# Nanobody substitutions at the surface of a RelE family toxin

This site asks a binder to cover exposed leucine and tyrosine side chains set among lysines, arginines and acidic residues, without burying an unpaired charge. It spans helices and a strand of a type II toxin-antitoxin system RelE family toxin from uncultured Campylobacter sp.

Target sequence: MRWRTEYNEQVLKELARLDKVDAKMILSSIQEFADRFSPEYEKSLMASGKIKKLKSKRNLYRLRFRVFRVIYCKENEQLKILVIRIGHRKDVYENL

Starting nanobody: EVQLVESGGGLVQAGGSLRLSCVASGIMDDDRLMAWYRQPPGNERDWVATIISRSTAYADSVKGRFTVSRDNAKNTLYLQMNSLEPEDTATYYCWDVKYDIWGQGTLVTVSS

Predicted structure:
């Protein structure tokens, strides 16, 4: 079963303020991840360090891309994209 | 080759409603981020609303009054505008992230 992707409103607002080239790159990267998503794929990315389960009450995960990071959760067979951050790693955690 | 065509603009009294359409060439699907922008006379182009899949976001100035929606079978993006104010007067453009293209725009004029 293919998981659907949802985006937090704040993420969409942030994307609207980026250069269109950057917004396109970020969306394409997230969509490629979502298209391939499975428990097996997620586990392999955790093993390689690209995904880390965050210590939080909401079962949050951080996914690293080359130039940005995403915080997501899994609810009702949906991937919910909660935060995006370009650049500095520590800022991603501080906005939860 | 890839085109966006806006329509539905016009003159409307304050408090009125309009529905804008943006017809896209090519296949529209849930993975395409589409957006509405507007350019008031003599001003910069401002973001209005975004839709991807079932997720939407709105500029604070239009939240609660405007609704973005999409009909993938018709390759059409919509903007329902209610409770229009003179400050909503602008040329409205749709934007497609996949092709990074804009339509020609449709003028909305809201009279007091």
């Amino acid at each position: 079963m293919r998981w659907r992707t949802e985006y937090n409103e704040q993420v969409l607002k942030e994307l609207a303020r980026l250069d269109k080239v950057d917004a396109k790159m970020i969306l394409s990267s997230i969509q490629e991840f979502a298209d391939r998503f499975s428990p097996e794929y997620e586990k392999s990315l955790m093993a390689s360090g690209k995904i880390k389960k965050l210590k939080s009450k909401r079962n949050l995960y951080r996914l690293r891309f080359r130039v940005f990071r995403v915080i997501y959760c899994k609810e009702n067979e949906q991937l919910k994209i909660l935060v995006i951050r370009i650049g500095h790693r520590k800022d991603v955690y501080e906005n939860l | 080759e890839v085109q966006l065509v806006e329509s539905g603009g016009g003159l409307v009294q304050a408090g009125g409603s309009l529905r804008l359409s943006c017809v896209a060439s090519g296949i529209m699907d849930d993975d395409r981020l589409m957006a509405w922008y507007r350019q008031p006379p003599g001003n910069e182009r401002d973001w209005v609303a975004t839709i991807i899949s079932r997720s939407t976001a709105y500029a604070d100035s239009v939240k609660g009054r405007f609704t973005v929606s999409r009909d993938n079978a018709k390759n059409t993006l919509y903007l329902q505008m209610n409770s229009l104010e003179p400050e909503d007067t602008a040329t409205y453009y749709c934007w497609d992230v996949k092709y990074d293209i804009w339509g020609q725009g449709t003028l909305v004029t809201v009279s007091s």

All structures here were computed, and each effect came from comparing modelled interfaces, with nothing measured. Numbering is sequential along each chain rather than by an antibody scheme. Every candidate was made from, and compared with, the running best.

## The CDR1 aspartates and neighbouring loops

The first candidate changed Asp31 to Ser, Thr50 to Lys and Thr56 to Pro. Asp31 had formed a salt bridge with target Arg2 and a backbone hydrogen bond to Gln31. Thr50 had rested on target Leu12, while Thr56 grazed Glu9 and Leu12. A large predicted loss followed, with no reliable binding arrangement. The missing salt bridge, a charge beside leucine or proline's constrained backbone could each have contributed.

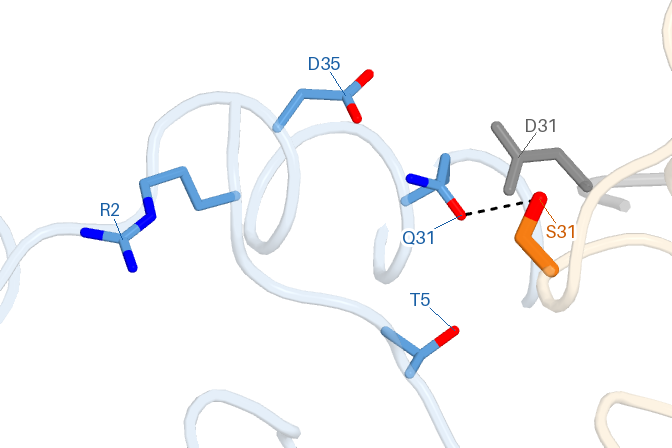
Asp31 to Ser near target Arg2 and Gln31, with the old side chain gray, the new one orange and target residues blue. Throughout, dashed lines are the polar contacts of just the one model drawn; a bond that most other predictions lack is treated as absent in the text.

Next came Asp30 to Val, Ser55 to Leu and Lys98 to Glu. Asp30 had paired with target Arg4, Ser55 had lain against target Tyr7 and hydrogen-bonded to its backbone, and Lys98 had made a backbone hydrogen bond to target Lys24. By the model, this candidate was far less likely to bind. Its placement was uncertain, though the loss of polar partners for Arg4 and Tyr7 was a possible cause.

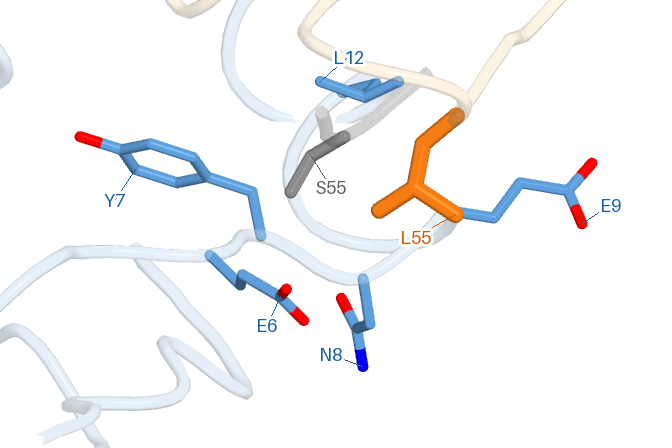
Ser55 to Leu beside target Glu6, Tyr7 and Glu9.

Thr56 to Ile altered only the CDR2 residue that skimmed target Glu9 and Leu12. It was expected to reduce affinity. Isoleucine made the same faint contacts, which left the result unexplained.

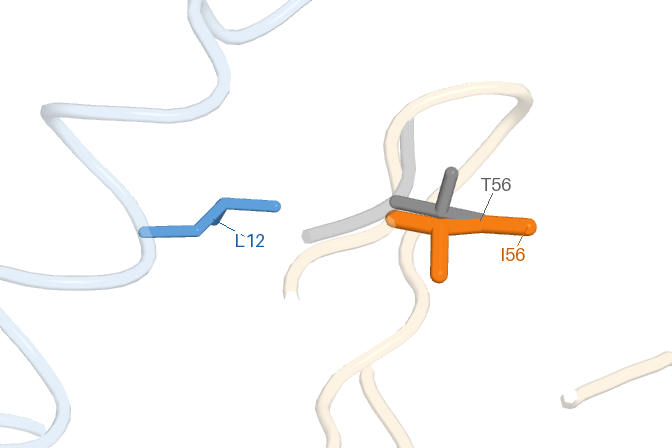
Thr56 to Ile near target Leu12.

Asp31 to Tyr replaced the partner of target Arg2 and Gln31 with an aromatic residue. The model rated binding less likely. Tyrosine lay against Arg2, but the salt bridge and backbone hydrogen bond were gone, suggesting that packing was a poor substitute for charge pairing here.

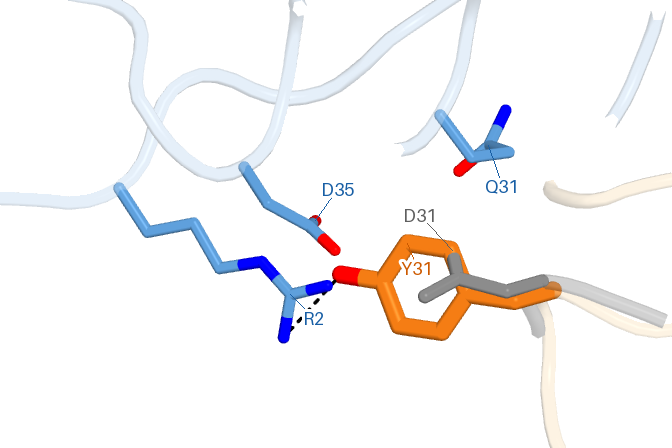
Asp31 to Tyr among target Arg2, Gln31 and Asp35.

## CDR2 between the strand and the helices

Ile52 to Lys was combined with Lys98 to Arg. Ile52 had covered target Tyr7 and Leu12, and Lys98 had its backbone hydrogen bond to Lys24. The pair gave a predicted loss. Arg98 kept that bond, while Lys52 touched Tyr7 and Leu27. Binder Asp100 gained a salt bridge with target Lys20, but binder Tyr37 lost its hydrogen bond to that lysine. Placing a charge in a nonpolar patch may have been the main cost.

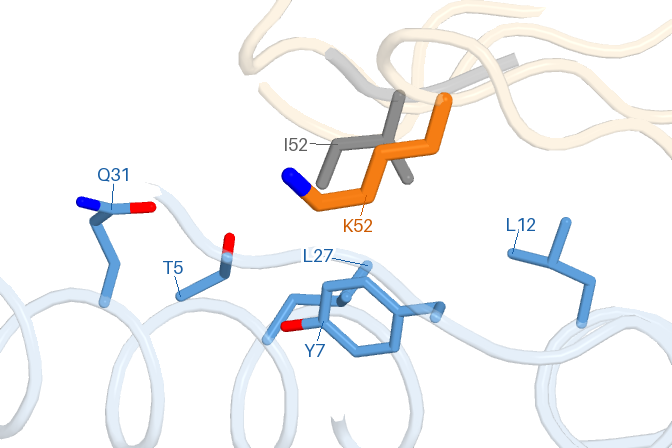
Ile52 to Lys near target Tyr7, Leu12 and Leu27.

Another candidate carried Ser53 to Asp, Ser55 to Gln and Thr56 to Asn. Ser53 had brushed target Arg4 and Thr5, Ser55 had engaged Tyr7, and Thr56 had grazed Glu9 and Leu12. Predicted affinity fell. Gln55 retained the Tyr7 contacts and reached Glu6, but Asp53 formed no salt bridge with Arg4, and Asn56 remained marginal. Binder Thr50 also came off target Leu12, so the larger side chains may have shifted the loop.

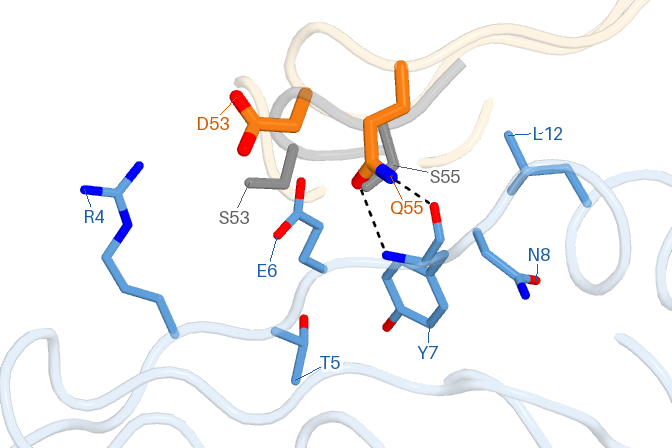
Ser55 to Gln and Ser53 to Asp along target Arg4, Thr5, Glu6 and Tyr7.

Ser53 to Gly removed a side chain that lay only loosely against target Arg4 and Thr5. This candidate was more likely to bind, by the model, and became the running best. Glycine made no lasting contact, so the contacts offered no explanation, although a change in loop conformation was plausible.

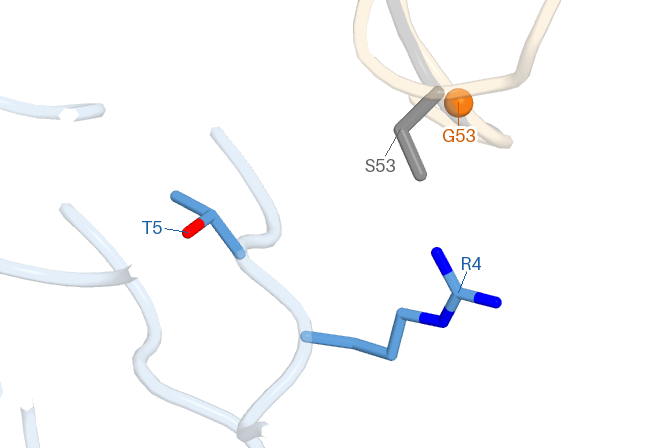
Ser53 to Gly beside target Arg4 and Thr5.

Ala57 to Arg lengthened a residue that had nestled against target Glu9 and Leu12. It was expected to reduce affinity sharply, and no dependable complex emerged. Arginine might in principle have paired with Glu9, but there was probably too little room.

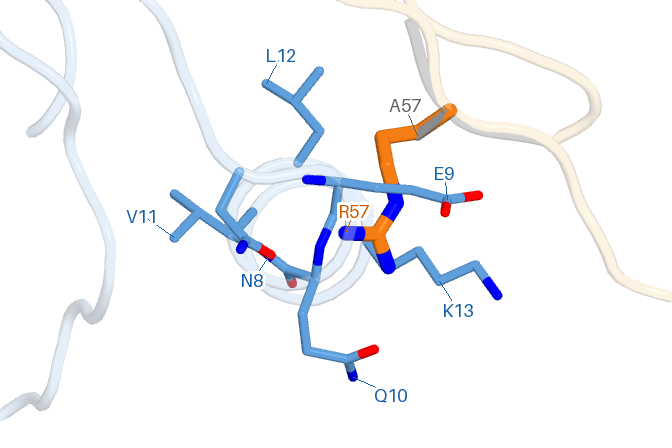
Ala57 to Arg, laid onto the earlier design's pose, near target Glu9, Leu12 and Lys13.

## CDR3 and the surface around target Leu27

Ser55 to Glu, Tyr58 to Gln and Val97 to Trp were made together. Ser55 had contacted target Tyr7, Tyr58 had skimmed Glu9 and Lys13, and Val97 had sat against Lys24 and Leu27. The predicted loss was large, and the model could not place the nanobody with confidence. Crowding by tryptophan and an added acid near target Glu6 were both possible causes.

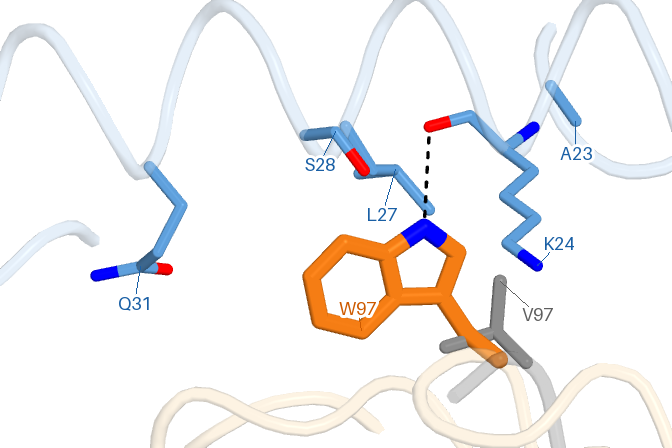
Val97 to Trp near target Ala23, Lys24 and Leu27.

Leu33 to Met accompanied Lys98 to Tyr. Leu33 had rested on target Leu27, while Lys98 by now only brushed Lys24. Binding became less likely in the model. Met33 reached both Leu15 and Leu27, and Tyr98 also met Leu27, but binder Val97 lost its packing against Lys24. The added bulk may have disturbed the existing fit.

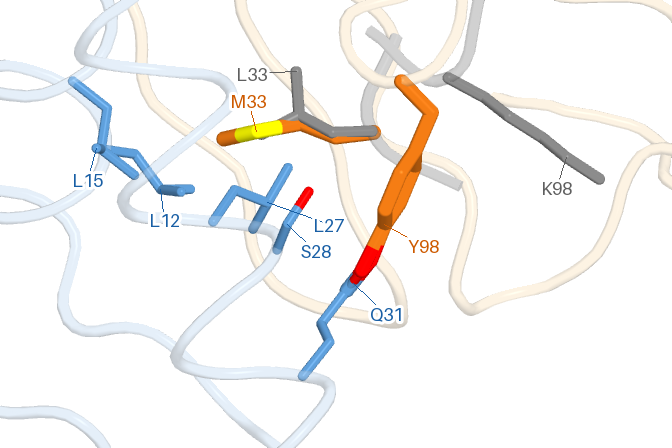
Leu33 to Met and Lys98 to Tyr near target Leu15 and Leu27.

The following candidate combined Asp30 to Asn, Thr56 to Ile and Asp100 to Asn. All were peripheral in the running best: Asp30 now only grazed target Arg4, Thr56 skimmed Glu9 and Leu12, and Asp100 brushed Lys20. The set was expected to enhance affinity and was carried forward.

Asn30 had no persistent contact, and Ile56 and Asn100 stayed marginal. Binder Asp31 traded packing against target Gln31 for a backbone hydrogen bond, and binder Ile52 reached Leu27. Shedding weakly paired charges may have helped. Ile56 had been unfavorable alone in the starting design, and its role here was unresolved.

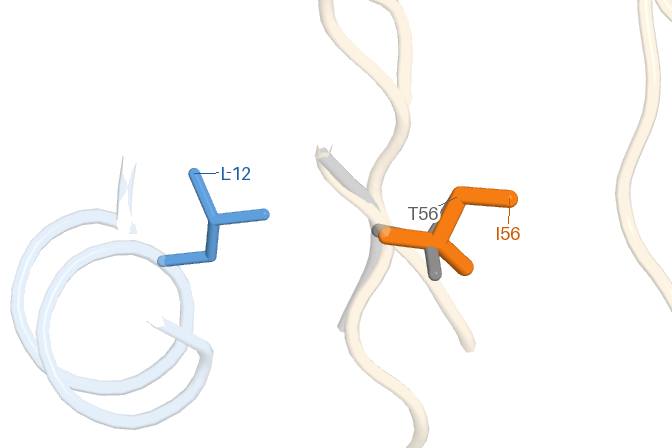
Thr56 to Ile near target Leu12.

Asp31 to Asn, Thr50 to Asp and Val97 to Ile changed the residues engaging, respectively, target Arg2 and Gln31, Leu12, and Lys24 and Leu27. This candidate was far less likely to bind, by the model, and had no trustworthy arrangement. Like the first, it removed the charge facing Arg2 and put one beside Leu12, so those possible costs could not be separated.

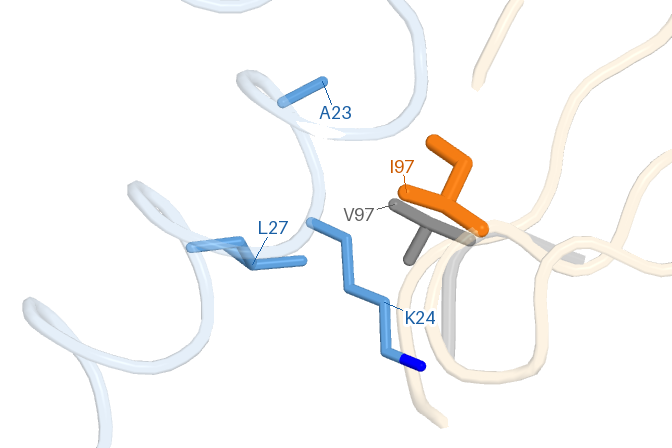
Val97 to Ile, laid onto the earlier design's pose, beside target Lys24 and Leu27.

Val97 to Ala trimmed the side chain lying against target Lys24 and Leu27. A predicted gain made this the running best. Alanine scarcely touched either residue, while binder Asn100 settled against target Lys20. Binder Asp31 and Lys98 lost their backbone hydrogen bonds, and Ile52 left Leu27. The contacts did not clearly explain the gain, but relief of crowding would fit the losses of both candidates with larger residues here.

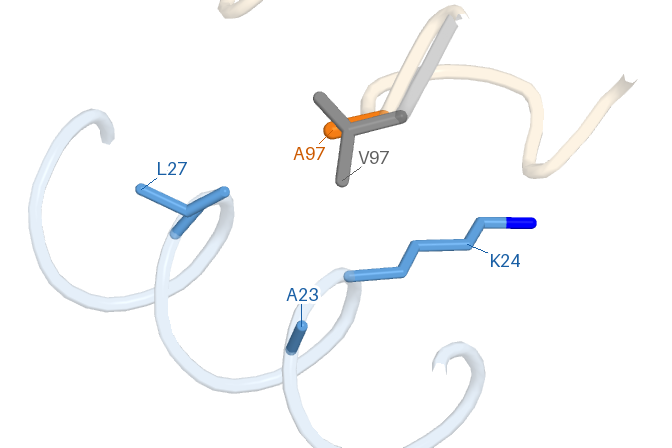
Val97 to Ala beside target Ala23, Lys24 and Leu27.

## CDR2 around target Tyr7

Ile52 to Tyr, Ser55 to Gln and Trp95 to Val formed the next candidate. Ile52 had covered target Tyr7 and Leu12, Ser55 had hydrogen-bonded to the Tyr7 backbone, and Trp95 had lain along Lys20. Predicted affinity dropped steeply. The nanobody bound differently in the model, with Tyr52 against target Leu12, Leu15, Ala16 and Ala23. Gln55 touched Tyr7 without the hydrogen bond, and Val95 made no stable contact. Extra bulk in CDR2 and lost cover for Lys20 may both have driven the shift.

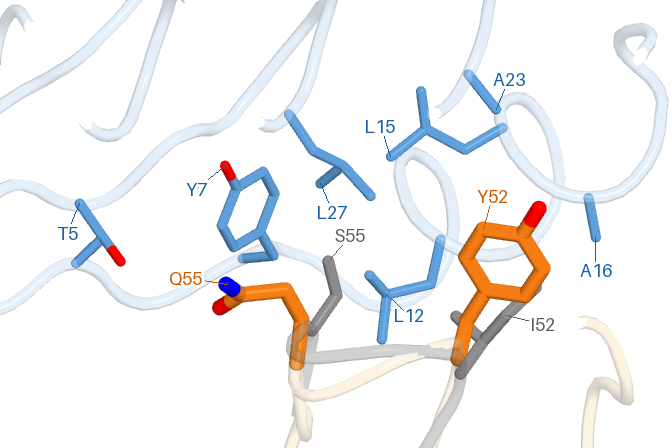
Ile52 to Tyr and Ser55 to Gln near target Tyr7, Leu12 and Ala16, with the old binder laid onto the new pose.

Ile52 to Met and Ala57 to Val modified residues that had both packed against target Leu12, with Ile52 also touching Tyr7 and Ala57 touching Glu9. Despite the conservative chemistry, the predicted loss was large and the complex poorly defined. Together with the arginine result, this suggested little spare room at position 57, although methionine may have contributed.

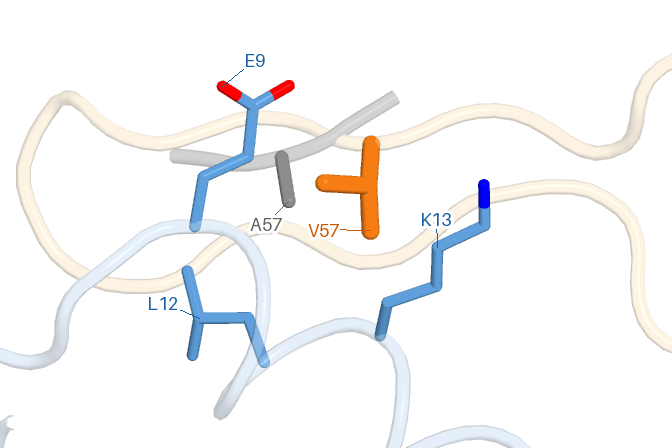
Ala57 to Val beside target Glu9, Leu12 and Lys13.

Gly53 to Asn was paired with Arg54 to Ser. Glycine had made no lasting contact, and Arg54 had held a positive charge close to target Arg4. The pair was expected to enhance affinity and was kept. Asn53 lay against Arg4 and hydrogen-bonded to target Thr5, including its backbone. Binder Ser54 and Ser55 both gained hydrogen bonds to target Glu6, some involving backbone atoms. Reduced repulsion and closer bonding along the strand probably worked together, though neither substitution was tested alone.

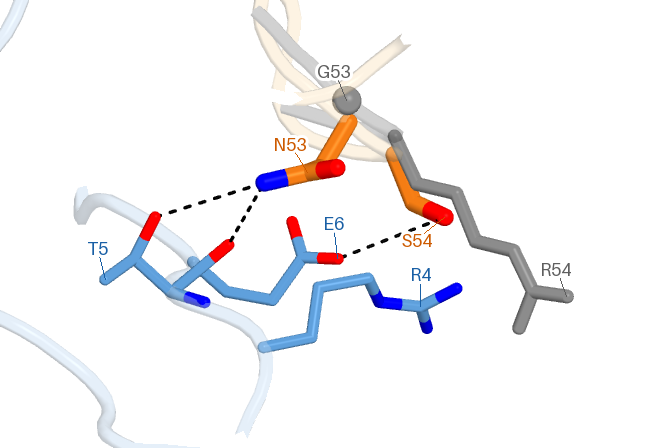
Gly53 to Asn and Arg54 to Ser along target Arg4, Thr5 and Glu6.

## The whole interface

That last candidate was the best overall, with a confidently modelled interface and a large predicted gain over the start. It carried Asp30 to Asn, Ser53 to Asn, Arg54 to Ser, Thr56 to Ile, Val97 to Ala and Asp100 to Asn.

Final nanobody: EVQLVESGGGLVQAGGSLRLSCVASGIMDNDRLMAWYRQPPGNERDWVATIINSSIAYADSVKGRFTVSRDNAKNTLYLQMNSLEPEDTATYYCWDAKYNIWGQGTLVTVSS

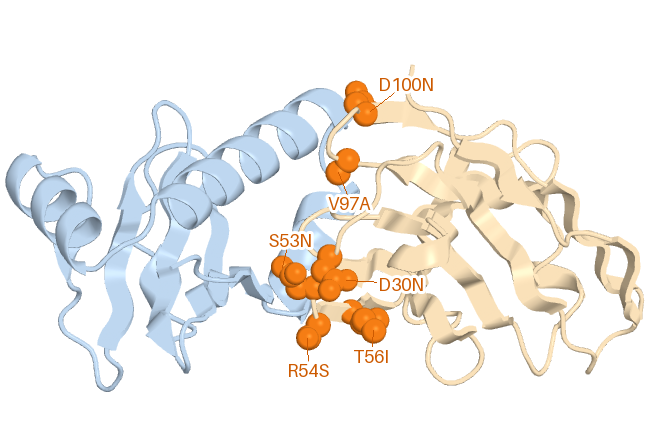
The final complex, with the target pale blue, the binder pale orange and side chains that differ from the start as orange spheres.

The predictions favored compact, neutral hydrogen-bonding residues at binder positions 53 to 55, facing the target strand from Arg4 to Tyr7. They also favored an acid at position 31 for target Arg2, and small side chains at 57 and 97. Binder Thr50, Ile52 and Leu33 supplied uncharged cover for target Leu12, Tyr7 and Leu27, respectively.

Several contacts persisted without being tested individually. Binder Tyr37, Trp95 and Trp102 surrounded target Lys20, Trp47 lay against Lys13 and Ala16, and Asp60 and Lys63 paired with Lys13 and Glu9.

The modelled results argued against charges at binder positions 50 and 52, extra bulk at 55, 57 and 97, and a positive charge at 54 beside target Arg4. Much of that evidence came from combined substitutions. The single-substitution evidence favored keeping Asp31 over tyrosine, Ala57 over arginine, and alanine over valine at position 97.